Nanobody design against a PRC-barrel protein

A tyrosine at the end of a target helix marked this site, offering the starting nanobody both a packing surface and a backbone hydrogen bond. It belonged to a PRC-barrel domain-containing protein from Pseudomonadota. All structures and binding effects here were a computational model's presumably sensible estimates, and none was measured.

Target: MSDMARENHGDLIASDRVEGTTVYNRQGERLGHISNFMVDKRSGQVRYAVLSFGGFLGMGSDHYPLPWSMLNYDTEKGGYVVDLAKDILDQAPRHLPDERPDYDDAYGRSVFHYYGLIYPW

Starting nanobody: QVQLQESGGGLVQAGGSLRLSCAASGRTSLLITMGWFRQAPGKEREFVAAVNLFTGETYYADSVKGRFTISRDNAKNTVFLQMNSLKPEDTAVYYCAGRLPSLSPEYLFDFDYWGKGTQVTVSS

In silico complex, binder last:
């Protein structure tokens, strides 16, 4: 299955091609990778891309929910770009991979507001 | 710290246009939103427009929708306010503002850094 199916999707990308994809900042520095999405059960809309950032050799990293609208795919890099400095991440909402909180509305508002976005649900 | 410097203010006839600029300097990587507020004599400062620096999403006060446009030049850390169809009621000091990250959802328009302001005067 090593074909050029990406160009045939148009405005879509398969979820298994997004998970594990590298995330870069605007300057081209690697921030981390996409761990998973958080998808609205009823609408099917992706609300968050969960960034795995920090740690060393896959140990000690945290999960950072990013509102989906912050990500832009870059075909040259083969990954996502967020216009996000590392010092913004220092205080961002995050959790350990195995200690995921409920992504309820209160948590979602704190995440979206942290990034200056209106929480639309 | 972040410093904000406005420019482009002046005197213009009603129906005319002005373009304001705000240059951000210092530790601008901390900013998440930039925007414009205005204050007329004897009135409280009011929100005009803002742009999210990560997504480009824009927000406008109802009194300026359709007439004003906020934009950003990411290469220079500069935001602009294009003001068209100006009215005498738009006369005010216009302040550039910048917002840092905050976990408080009630304060989406609670800005941290402010410029010194630029005067806009619209004559009838």
């Amino acid at each position: 299955m090593s074909d050029m199916a990406r160009e045939n999707h148009g405005d879509l990308i398969a979820s298994d091609r997004v998970e594990g994809t590298t995330v870069y900042n605007r300057q081209g520095e690697r921030l981390g990778h996409i761990s998973n999405f958080m998808v609205d059960k009823r609408s099917g809309q992706v609300r968050y891309a969960v960034l795995s950032f920090g740690g060393f050799l896959g140990m000690g990293s945290d999960h950072y929910p990013l509102p989906w609208s912050m990500l832009n795919y870059d075909t040259e890099k083969g990954g996502y770009v967020v216009d996000l400095a590392k010092d913004i991440l220092d205080q961002a909402p995050r959790h350990l991979p195995d200690e995921r909180p409920d992504y309820d509305d209160a948590y979602g508002r704190s995440v979206f507001h942290y990034y200056g976005l209106i929480y639309p649900w | 710290q972040v410093q904000l410097q406005e420019s482009g203010g002046g005197l213009v006839q009603a129906g005319g246009s002005l373009r304001l600029s705000c240059a951000a300097s210092g530790r601008t990587s901390l900013l998440i939103t930039m925007g414009w507020f205005r204050q007329a004599p004897g009135k409280e400062r009011e929100f005009v427009a803002a742009v999210n620096l990560f997504t480009g999403e824009t927000y406008y006060a109802d009194s300026v929708k359709g007439r004003f446009t906020i934009s950003r030049d990411n290469a220079k850390n500069t935001v602009f306010l294009q003001m068209n169809s100006l009215k005498p009621e738009d006369t005010a000091v216009y302040y550039c503002a910048g917002r840092l990250p905050s976990l408080s959802p009630e304060y989406l328009f609670d800005f941290d850094y402010w410029g010194k302001g630029t005067q806009v005067t619209v004559s009838s």

Numbering ran sequentially along each chain, without an antibody scheme. The tyrosine, Y115, lay in the target's H113 to I118 stretch, beside a largely nonpolar patch containing M70, L84 and I88. Each candidate was made from the incumbent, the best design up to that point.

R99Y/L108N, both in CDR3, was predicted to diminish binding greatly. Binder R99 had hydrogen bonded to the backbone of target H113, and L108 had rested against target G116, L117 and I118. The model could not place the candidate reliably. A polar asparagine may have suited that nonpolar loop poorly, but the two replacements were not separated.

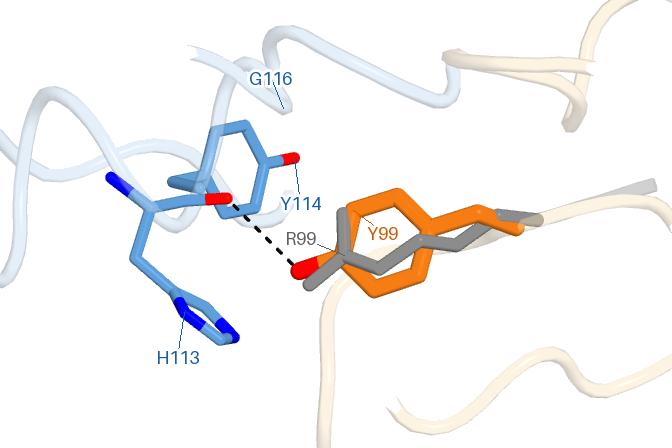
R99Y is shown with the old side chain gray, the new one orange and target H113, Y114 and G116 blue. These views use one predicted model apiece and draw its polar contacts as dashes; the text goes by what most predictions agree on, which may be fewer bonds.

S102Y made the nanobody less likely to bind, by the model. This CDR3 serine had formed a backbone-to-backbone hydrogen bond with target Y114, which the tyrosine only grazed. The bulky ring probably kept the two main chains from approaching closely.

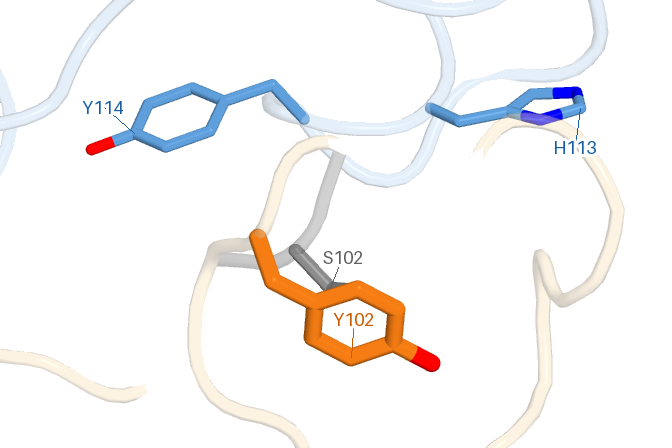
S102Y is shown beside target H113 and Y114.

R99S/Y107S was predicted to boost binding and became the incumbent. In CDR3, S99 gave up the arginine's hydrogen bond to target H113, while position 107 had no lasting contact before or after. The contacts did not explain the gain, but the lost bond was evidently dispensable.

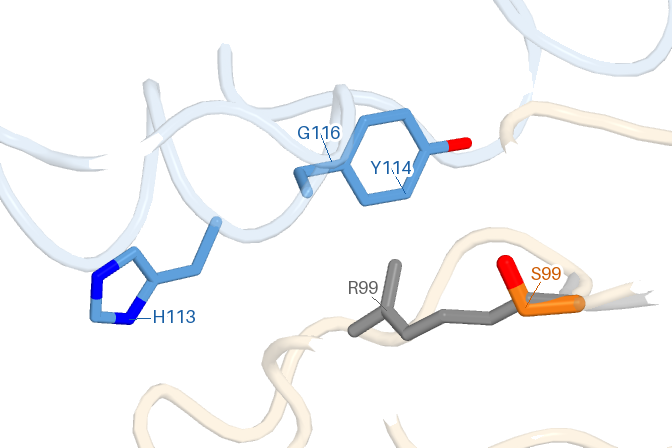
R99S appears with target H113, Y114 and G116.

With Y59G/L108V, the candidate was far less likely to bind, by the model. Y59 in CDR2 had lain against target I118, and L108 in CDR3 had covered target H113, G116, L117 and I118. No dependable complex emerged. Removing the ring and shortening the leucine together plausibly stripped away the nonpolar cover around target I118.

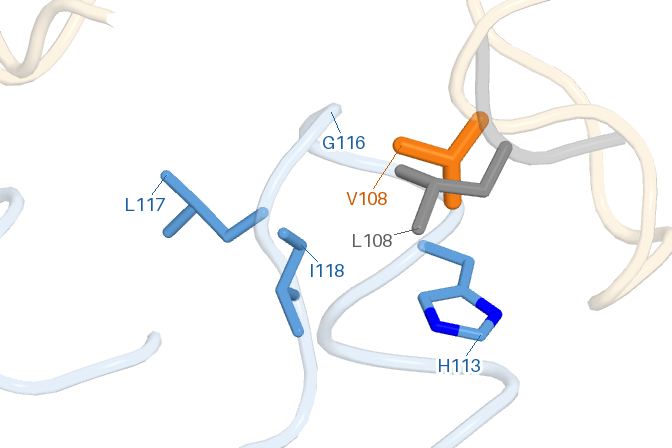
L108V is shown with target H113, G116, L117 and I118.

R27K/S29K/T55S/E57R was predicted to diminish binding sharply. In CDR1, K27 lost the arginine's salt bridge to target D87, while K29 remained at the fringe of target A85 and I88. In CDR2, S55 kept its contact with target S69 but, lacking threonine's methyl group, lost M70 and L117. Binder R57 leaned more fully on target L117. The lost salt bridge or packing could have been responsible, though no replacement was isolated.

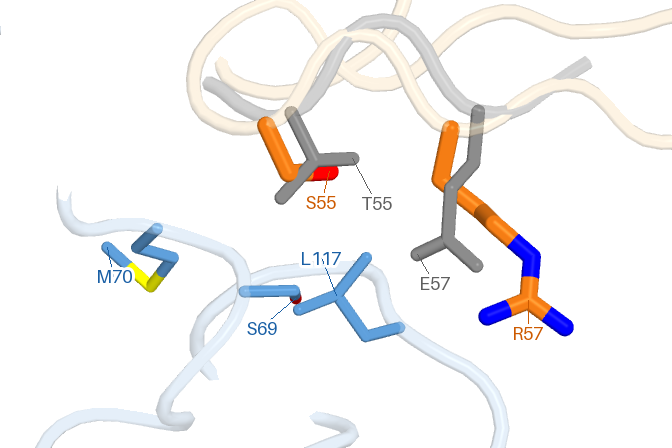
T55S and E57R appear near target S69, M70 and L117.

The CDR2 pair N52M/F54M left the nanobody much less likely to bind, by the model. N52 had hydrogen bonded to the backbone of target Y115 and G116, whereas M52 merely rested on G116 and L117. M54 retained the phenylalanine's contacts with target M70, L84, I88 and Y115 but lost D83, and binder I32 picked up target G116. Losing the asparagine's hydrogen bonds was a plausible cause, although M54 may have contributed.

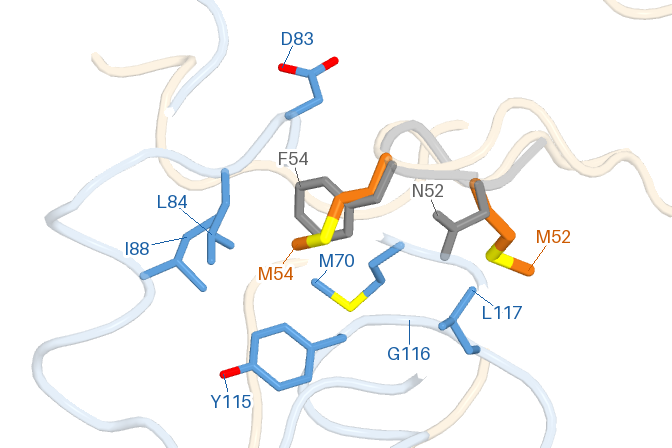
F54M and N52M are shown among target M70, D83, L84, I88, Y115, G116 and L117.

F54L alone was predicted to boost binding and was carried forward. The leucine kept target L84 and Y115 while giving up M70, D83 and I88. Elsewhere, binder L30 gained target I88, and binder T55 lost target S69. An aromatic ring was therefore unnecessary here, and a smaller hydrophobic side chain may have let the neighbouring loops settle better.

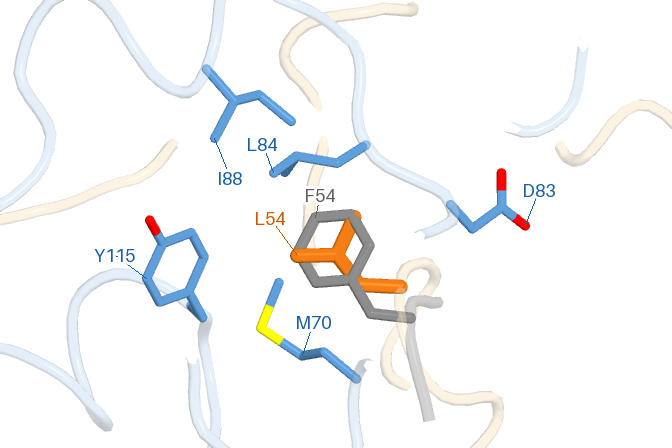
F54L appears with target M70, D83, L84, I88 and Y115.

L30E/P101G was far less likely to bind than the new incumbent, by the model, which found no trustworthy arrangement for it. L30 in CDR1 had contacted target D87 and I88, and P101 in CDR3 had contacted target I88 and Y114. Glutamate could have been repelled by D87, while glycine could have both removed packing and loosened CDR3.

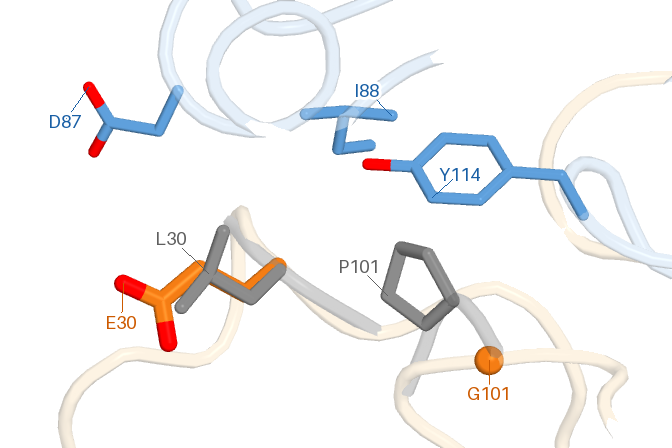
L30E and P101G are overlaid on the earlier design's pose, with target D87, I88 and Y114.

R27N/S29M/L31W/I32R, all in CDR1, was predicted to diminish binding severely. In the incumbent, R27 had no persistent contact, S29 and L31 only brushed the target, and I32 sat against target Y115. The candidate could not be positioned with confidence. A charge at the nonpolar position 32 or added bulk at 31 might have disrupted the fit.

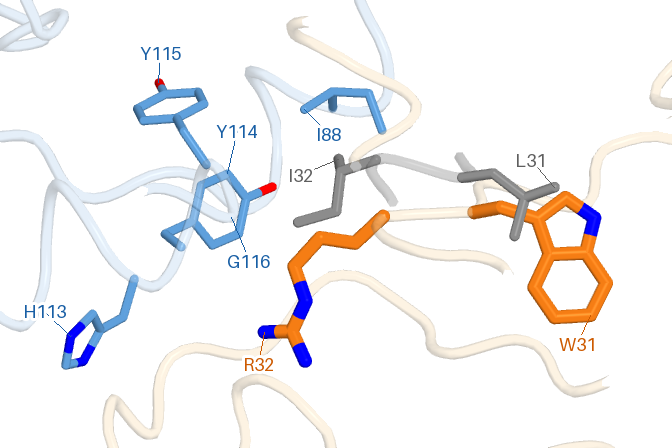
I32R and L31W are shown with target I88, H113, Y114, Y115 and G116.

N52H made binding much less likely, by the model. Histidine preserved the hydrogen bond to the backbone of target Y115 but traded the one to G116 for simple packing. Renewed contacts of binder L54 with target M70 and binder T55 with target S69 did not compensate. Together with the methionine candidate, this suggested that asparagine's compact amide had the geometry to engage both backbone sites.

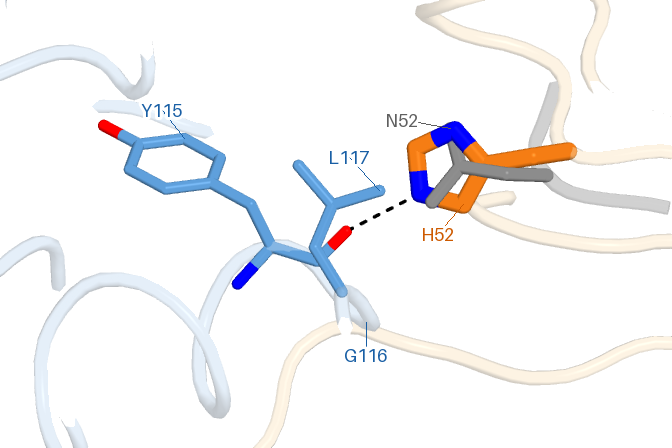
N52H appears beside target Y115, G116 and L117.

L30I/I32V/F109W/D110E was predicted to boost binding, and all four replacements entered the incumbent. In CDR1, I30 eased away from target D87 and I88, while V32 kept target Y115 and added I88. In CDR3, where F109 had made no stable contact, W109 lay against target G116 and hydrogen bonded to its backbone. E110, like the aspartate before it, held no regular contact, and binder T55 regained target S69. Tryptophan's ring NH, a donor that phenylalanine lacks, offered an attractive explanation, but the gain belonged to the group.

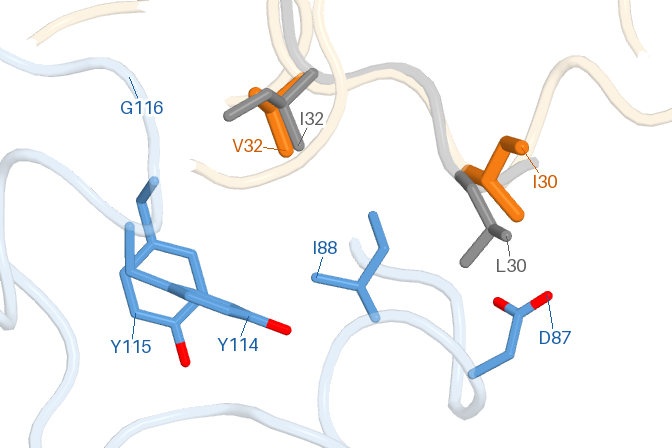
I32V and L30I are shown with target D87, I88, Y114, Y115 and G116.

I30V left predicted binding about unchanged, so the incumbent stayed. Both side chains only skimmed target D87 and I88, which probably explained why losing one carbon mattered little.

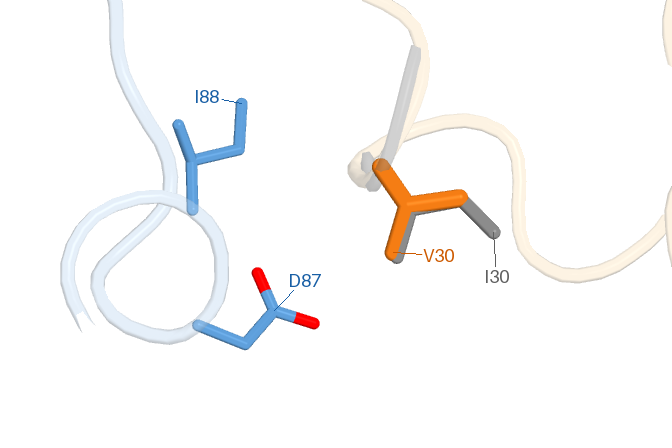
I30V appears near target D87 and I88.

E57Y/Y59I/S102I/S107N was predicted to diminish binding greatly. Binder Y59 had rested on target I118 and S102 by now on target H113, while binder E57 and S107 made only glancing contacts. No reliable complex was obtained. Positions 59 and 102 had both been changed in earlier unfavourable candidates, making the lost ring and a crowded CDR3 reasonable but unproven causes.

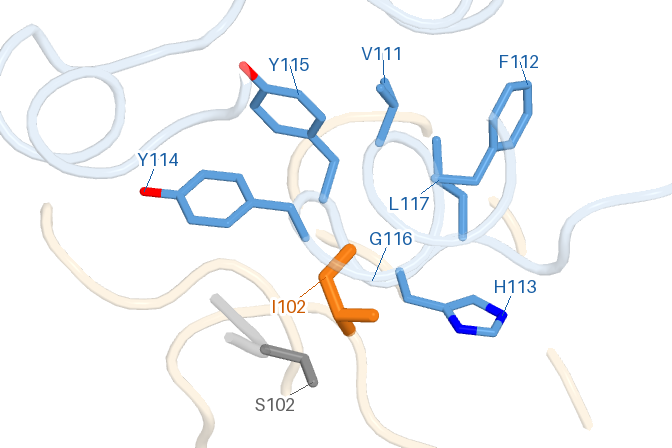
S102I is overlaid on the earlier design's pose, with target residues V111 through L117.

With L54K, the nanobody was far less likely to bind, by the model. The incumbent's leucine nestled among target M70, L84 and Y115, and the lysine candidate had no convincing placement. Burying a charge in this hydrophobic patch was probably too costly, even with target D83 nearby.

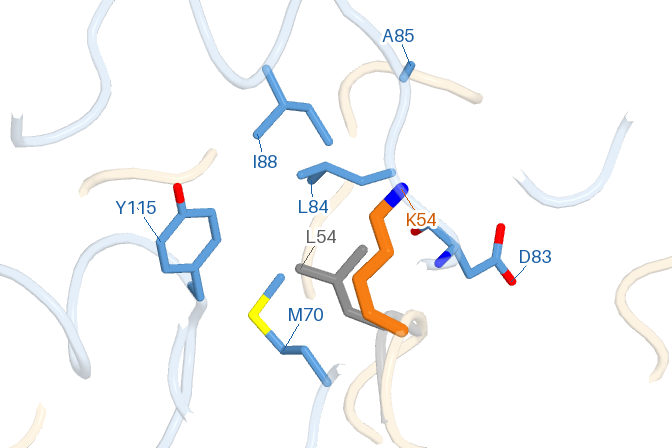
L54K is overlaid on the earlier design's pose, with target M70, D83, L84, A85, I88 and Y115.

L31I was about as likely to bind as the incumbent, by the model, and was not kept. The CDR1 leucine had scarcely reached target I88 and the isoleucine made no sustained contact, so there was apparently little to lose.

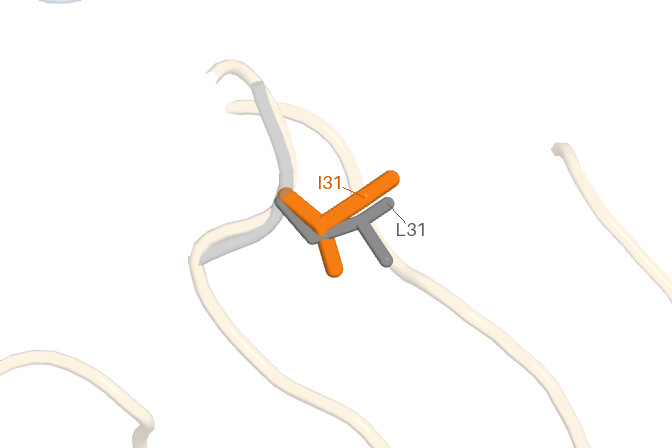
L31I is shown with no target residue close enough to draw.

The best design overall carried L30I/I32V/F54L/R99S/Y107S/F109W/D110E and was far more likely to bind than the starting nanobody, by the model.

Final nanobody: QVQLQESGGGLVQAGGSLRLSCAASGRTSILVTMGWFRQAPGKEREFVAAVNLLTGETYYADSVKGRFTISRDNAKNTVFLQMNSLKPEDTAVYYCAGSLPSLSPESLWEFDYWGKGTQVTVSS

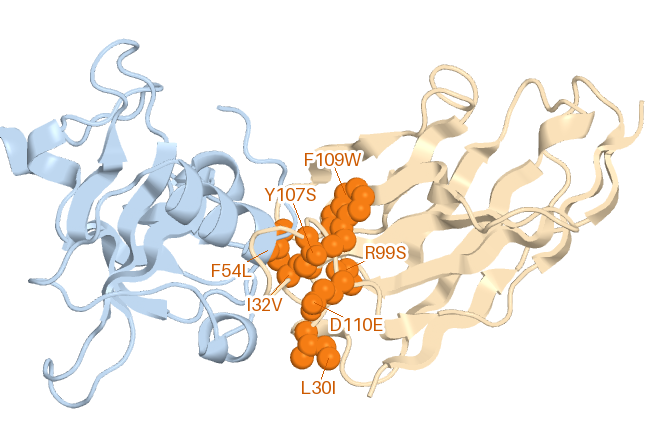
The whole final complex is shown with the target pale blue, the binder pale orange and side chains that differ from the start as orange spheres.

The predictions favoured a binder that hydrogen bonded to the target backbone around Y115 and G116 and surrounded those bonds with nonpolar packing. Single replacements gave the clearest evidence: asparagine at binder position 52, leucine over phenylalanine or lysine at 54, and a small serine over tyrosine at 102. Contacts and grouped replacements more tentatively supported binder V32 against target I88 and Y115, T55 against target M70 and L117, Y59 and L108 around target I118, P101 against target Y114, and W109 at target G116. In the final model, binder L103 and P105 also lined the target helix, while binder R27 and framework K76 formed salt bridges with target D87 and D83, respectively, though the R27 bridge came and went between designs.

Binder positions 30 and 31 tolerated conservative aliphatic replacements, and serines sufficed at 99 and 107. The predictions argued against charge in the hydrophobic patch, bulk at 102 and loss of the amide at 52, and, less certainly, against trimming the side chains that covered target L117 and I118.